# Fitting a minibinder to an IS110 family transposase

The binder covers a surface on an IS110 family transposase from Gammaproteobacteria where the exposed edge of a β-strand runs beside helices bearing hydrophobic side chains and arginines. The 69-residue minibinder meets this surface with two helices, a short strand and their connecting loops.

Target sequence: MSSWVGIDVSKNTLAVWVRPSGVNFIVCNSSEGHQALLLNLAEIQVERVLLEATGGYERAVMGCLAQAGHLVVRINPRRARAFAQAMGKLVKTDPVDAGVLAHLAQVIEPSACQPVSLARD

Starting binder sequence: SLRAELAEVLRQFIEAFREEAEKNPQPPGAPGNPFGYGPYIDLNNEDDPEFDRRLAALLARIQALRAAL

All structures and outcomes here are computed predictions, untested by experiment. Each round makes substitutions in the running best, which is initially the starting binder.

## Round 1: L10Y, R18V, D42W

In the binder's first helix, L10 touches target A86, while R18 touches target I108 and hydrogen-bonds to the backbone of V107 and E109. Binder strand residue D42 forms a salt bridge with target R74.

The predicted outcome against the running best is a large loss. Y10 shifts to target M87, V18 keeps only I108, and W42 merely grazes R74. The lost polar interactions may be responsible, but the three effects cannot be separated.

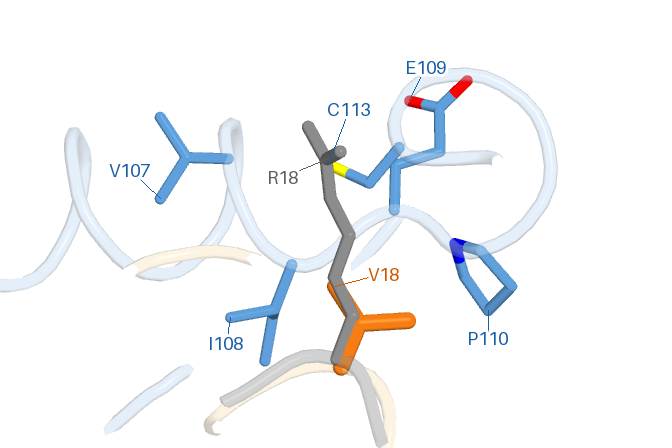
R18V beside target V107, I108 and E109, with the old side chain gray, the new one orange and target residues blue. Only one of the repeated predictions is pictured each time, with dashes for its possible hydrogen bonds; the description keeps to bonds found in a majority of the models.

## Round 2: R18Y

Binder R18, the hydrogen-bond donor to target V107 and E109, now changes alone. The modelled grip loosens. Tyrosine rests against target E109 and P110 without those bonds, suggesting that ring packing cannot replace arginine's reach to the backbone carbonyls.

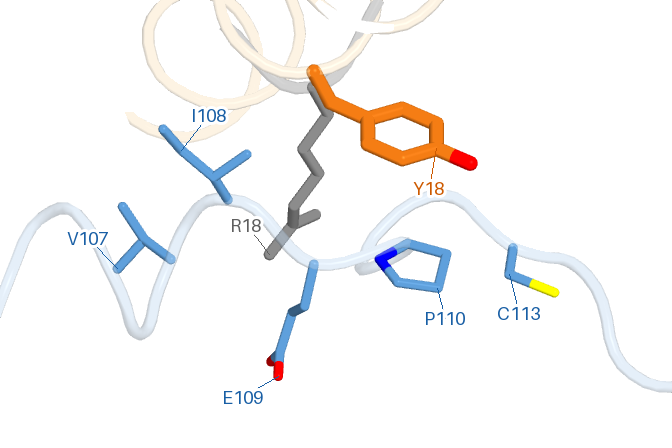
R18Y beside target V107, I108, E109 and P110.

## Round 3: L43E

Just past the binder's strand, L43 lies against target V73 and I75, and its backbone bonds to R74, N76 and R79. In the model, L43E appears to impair binding. Glutamate holds no lasting contact, probably because a charge is poorly accommodated on this hydrophobic patch.

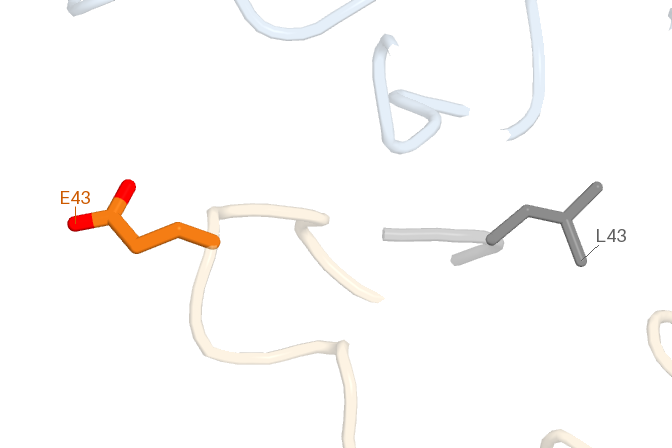
L43E, with the old binder overlaid on the new pose and no target residue near enough to draw.

## Round 4: E22Q

E22, in the binder's first helix, only brushes target P110. Predicted binding by the variant resembles that of the running best. Glutamine brushes the same proline, so the charge seems to matter little.

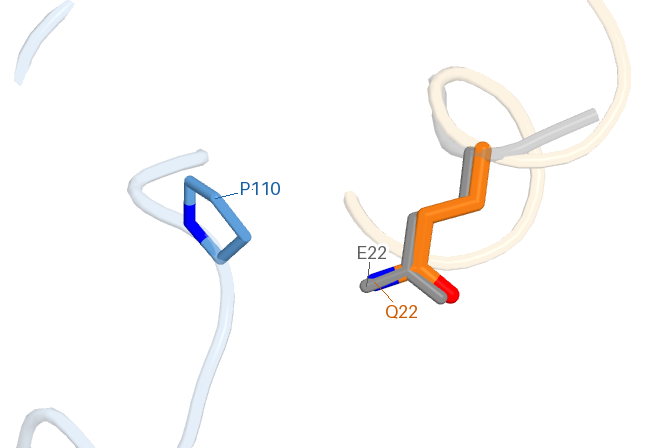
E22Q beside target P110.

## Round 5: P39W

Binder strand residue P39 rests on target L71. Swapping in tryptophan is expected to leave an equally good binder, and the running best stands. W39 keeps that contact and adds a backbone hydrogen bond with target V72. Unlike proline, it has an amide hydrogen to donate, yet the bond brings no evident benefit.

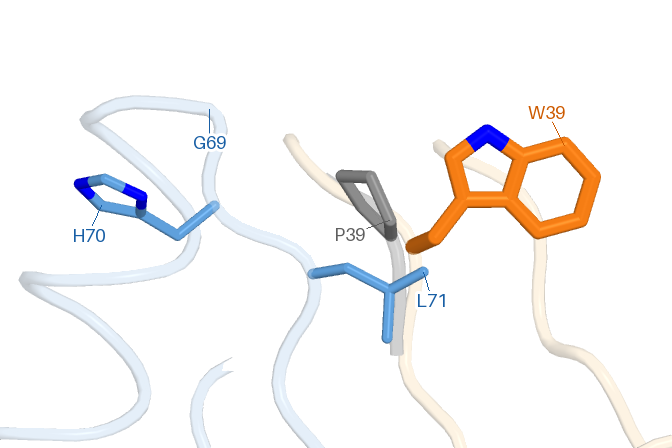
P39W beside target G69, H70 and L71.

## Round 6: I14F, D42N, A56D

In the binder's first helix, I14 contacts target F83, V107 and L118. Binder D42 pairs with target R74, while A56, in the binder's second helix, has no stable partner.

Together the substitutions are predicted to enhance affinity, and the variant becomes the running best. F14 contacts target F83, M87, V107 and V116, N42 gives up the salt bridge, and D56 finds no regular partner. Elsewhere, binder A21, F35 and Y37 gain contacts with target I108, A66 and G63, respectively. Broader packing may help, but no single substitution can take the credit.

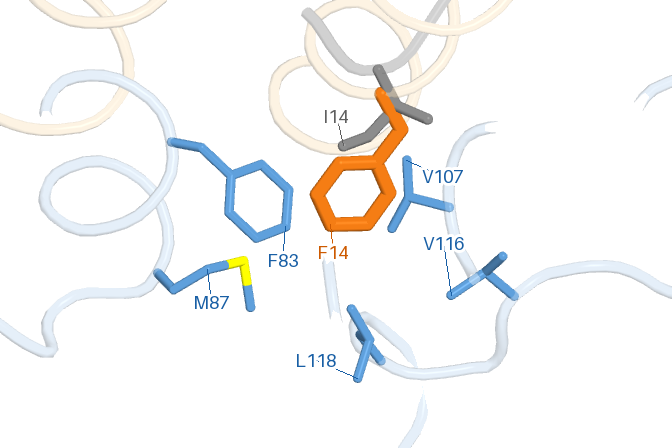
I14F among target F83, M87, V107, V116 and L118.

## Round 7: R11K, F14Q, A21D, L55P

In the binder's first helix, R11 has no lasting contact, F14 occupies the patch around target F83, and A21 touches target I108. In its second, L55 lies against target R79.

The computed outcome is a large loss. The variant cannot be placed reliably on the target, so its contacts are unknown. Polar groups at hydrophobic contacts and a proline within a helix are plausible causes.

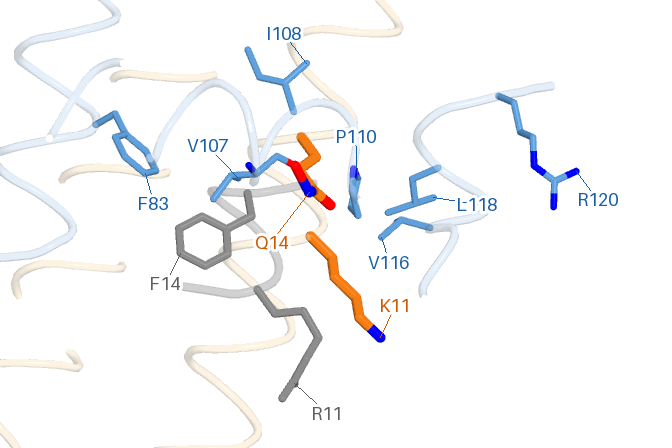
F14Q and R11K, with target residues including F83, V107, V116 and L118.

## Round 8: F14I, N42D, L55E

Binder F14 contacts the target's F83 patch, N42 grazes target R74, and L55 leans on target R79. The predicted grip loosens. I14 retains target M87 and V107, and D42 regains its salt bridge, but E55 loses hold of R79. Since the other two substitutions restore starting residues, the loss may reflect undoing part of round 6, removing leucine's packing, or both.

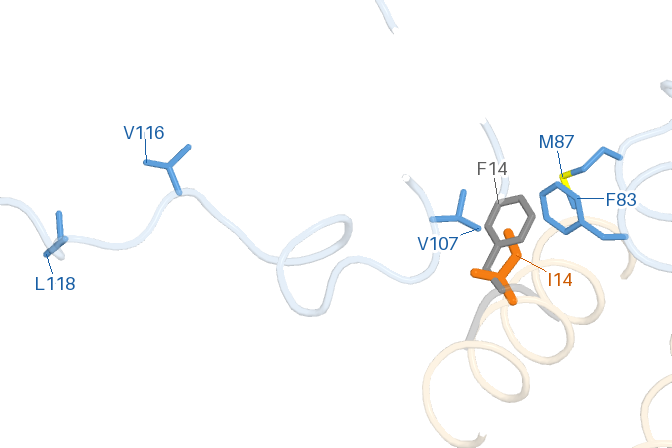
F14I among target F83, M87, V107, V116 and L118.

## Round 9: P39R

Binder P39 touches target L71. In the prediction, P39R appears to have no appreciable effect on binding, and it is not kept. Like tryptophan, arginine preserves that contact and adds a backbone bond with target V72, suggesting a tolerant position.

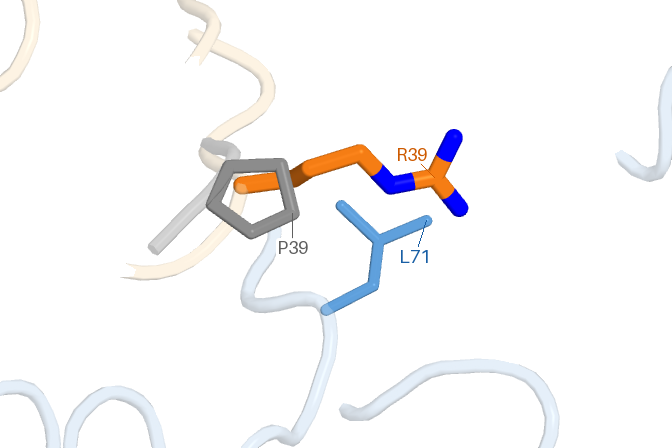
P39R beside target L71.

## Round 10: N33H

Binder loop residue N33 makes no persistent target contact. Computed binding resembles that of the running best, which stands. Histidine also stays clear of the target, the likely reason that little changes.

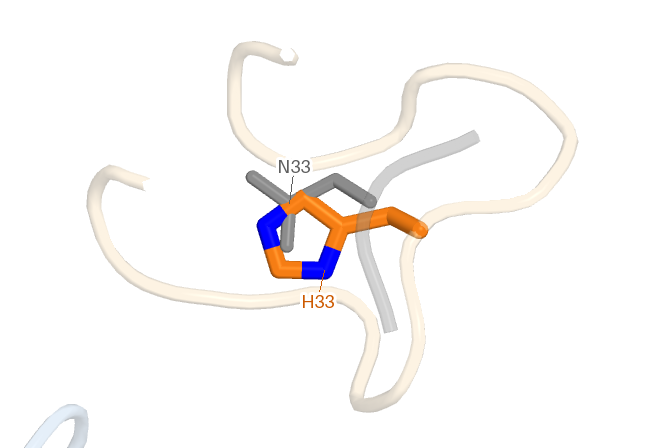
N33H, with no target residue near enough to draw.

## Round 11: L10W, F14V, Y40Q, N44Y

Binder L10 now only grazes target A86, and F14 covers the target's F83 patch. On the binder's strand, Y40 touches target M62 and hydrogen-bonds to R74. In the following loop, N44 touches target R74 and N76.

Swapping in all four is predicted to leave a weaker binder. W10 spreads over target F83, A86 and M87, and Y44 adds A53. However, V14 retains only target V107, and Q40 trades its partners for V73. The losses at these smaller side chains may outweigh the additions.

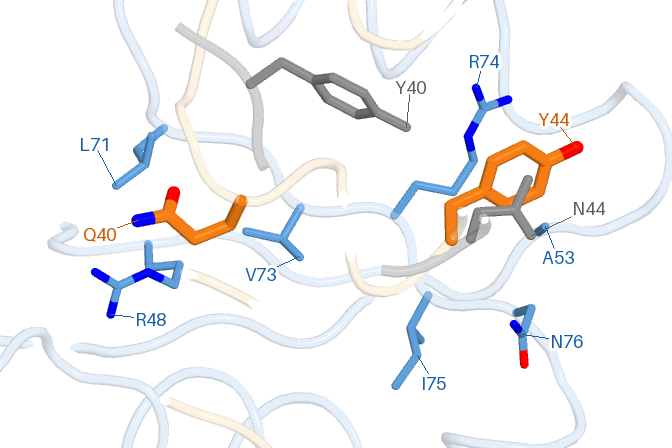
N44Y and Y40Q, with target residues including A53, V73, R74 and N76.

## Round 12: L10G, E22L, F51M

Binder L10 and E22 lightly touch target A86 and P110, respectively, and F51, in the second helix, lies against target R79. The combination is modelled as affinity-reducing. G10 and L22 lose their light contacts, while M51 still meets R79. Glycine may destabilize the helix, or methionine may suit arginine less well than an aromatic ring does.

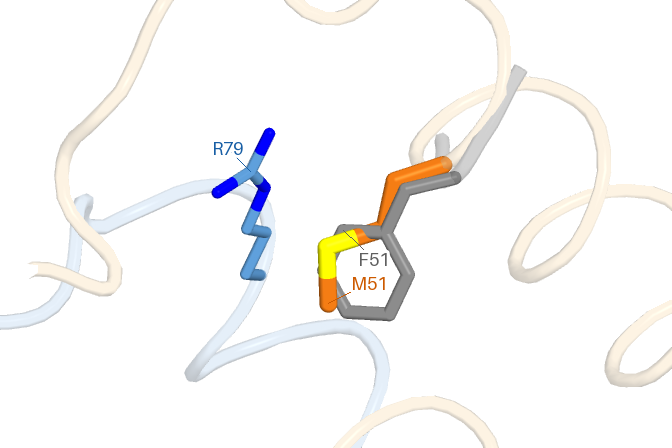
F51M beside target R79.

## Round 13: F14I

Binder F14, which contacts target F83, M87, V107 and V116, changes alone. The predicted outcome is a wash, and F14 stays. Isoleucine keeps only M87 and V107, yet apparently suffices. The ring alone is therefore unlikely to explain round 6, or its removal round 8.

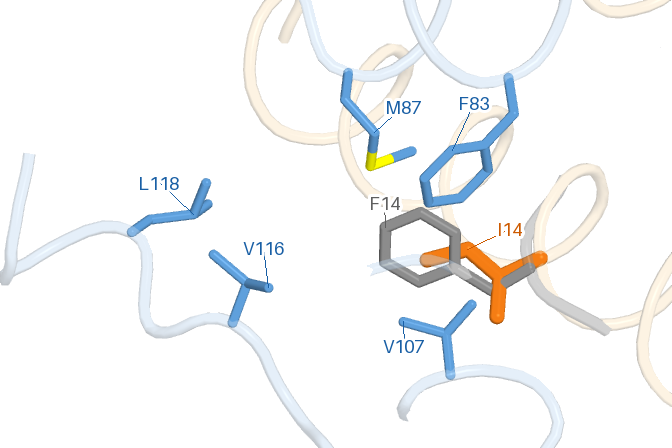
F14I among target F83, M87, V107, V116 and L118.

## Round 14: P25Y

P25, in the loop after the binder's first helix, has no stable target contact. The modelled grip tightens, and P25Y is carried forward. Tyrosine reaches target L71, and covering this hydrophobic side chain probably accounts for the gain.

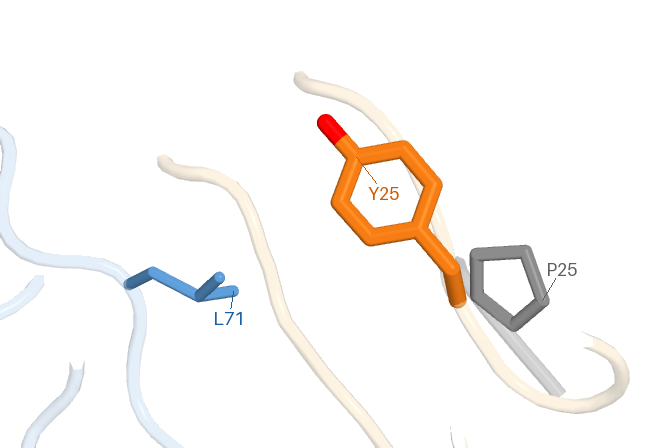
P25Y beside target L71.

## Round 15: V9A, Q26F, F35L, P39R

Binder V9, in the first helix, and loop residue Q26 lack lasting contacts. Binder loop residue F35 touches target M62 and G63, and P39 touches target H70 and L71.

In the model, the set appears to improve binding, and all four join the running best. A9 and F26 remain unengaged. L35 fits against target M62, A66 and V72, while R39 keeps L71 and hydrogen-bonds to the backbone of G69 and V72. Leucine's fit may contribute, since P39R alone is neutral in round 9, but F35L is never isolated.

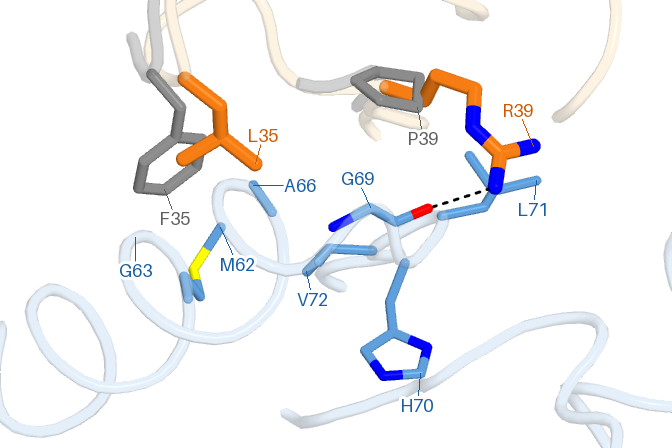
F35L and P39R, with target residues including M62, A66, G69, L71 and V72.

## Round 16: R18E, L35I, N44Q, R66E

Binder R18 and second-helix R66 hydrogen-bond to the target backbone at V107 and A86, respectively. Binder L35 contacts target M62, A66 and V72, and N44 meets target R74 and N76.

Predicted binding trails that of the running best. I35 keeps the same partners and Q44 adds target A53 and I75, but neither glutamate keeps its backbone bond. Carboxylates cannot donate hydrogen bonds to carbonyls, a plausible cause that agrees with round 2.

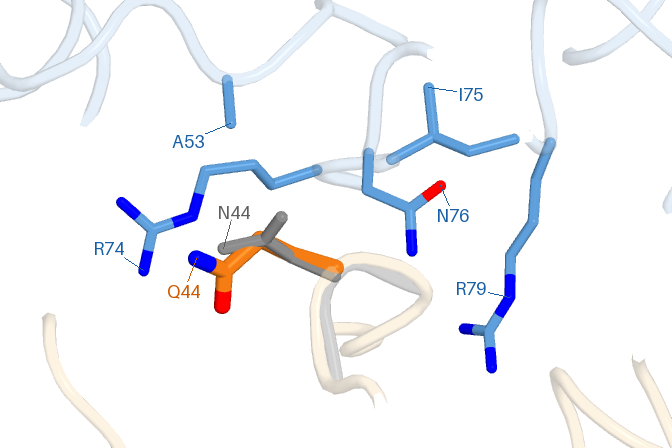
N44Q beside target A53, R74, I75, N76 and R79.

## Round 17: F17Y, E22L, Y25V, L59F

In the binder's first helix, F17 nestles among target I75, R79, F83 and L104, while E22 skims P110 and S111. Binder Y25 covers target L71, and second-helix L59 contacts target A82, Q85 and A86.

Swapping in these four is expected to weaken binding. Y17 adds hydrogen bonds to the backbone of target R79 and F83, but L22 and V25 disengage, and F59 loses target A82. Losing the L71 contact may contribute, consistent with round 14, as may burying a hydroxyl.

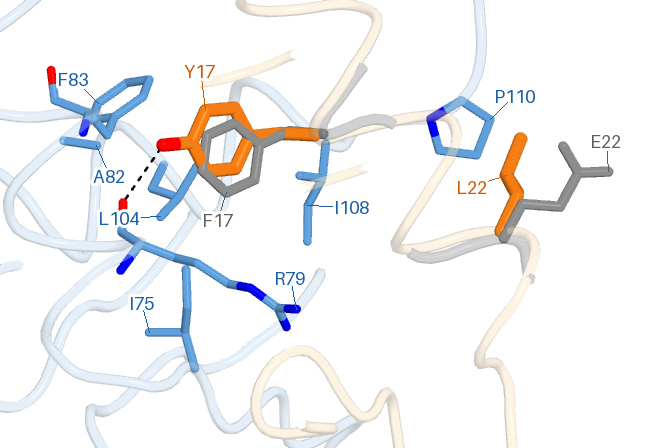
F17Y and E22L, with target residues including I75, R79, F83, L104 and P110.

## What this target wants from a binder

The best design comes from round 15 and carries V9A, I14F, P25Y, Q26F, F35L, P39R, D42N and A56D. It is predicted to bind far better than the start, with a confidently modelled interface.

Final binder sequence: SLRAELAEALRQFFEAFREEAEKNYFPPGAPGNPLGYGRYINLNNEDDPEFDRRLDALLARIQALRAAL

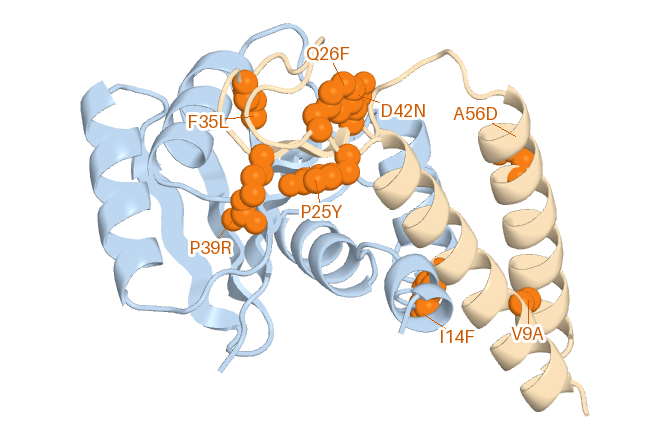
The final complex, with the target pale blue, the binder pale orange and side chains that differ from the start as orange spheres.

The predictions favor hydrophobic side chains at binder positions 13, 14 and 17 around target F83, with phenylalanine or isoleucine serving at 14. Along the target's strand, they favor backbone pairing through binder I41, L43 and N44, a nonpolar side chain at 43, and tyrosine at 25 to cover target L71. Binder L35 and Y40 cover target M62, while binder L59 and I62 cover target A86.

Among polar contacts, the models favor arginine at binder position 18, and possibly 66, to reach the target backbone. Binder D52 pairs with target R78 and R79, and in the final model D56 also reaches R78. A salt bridge from binder position 42 seems dispensable, and position 39 accepts very different side chains.

The clearest things to avoid are glutamate at binder position 43 and the loss of R18. Less certainly, because the substitutions come in groups, the predictions also disfavor proline or glycine within the binder's helices and polar replacements at its positions 14, 21 and 55.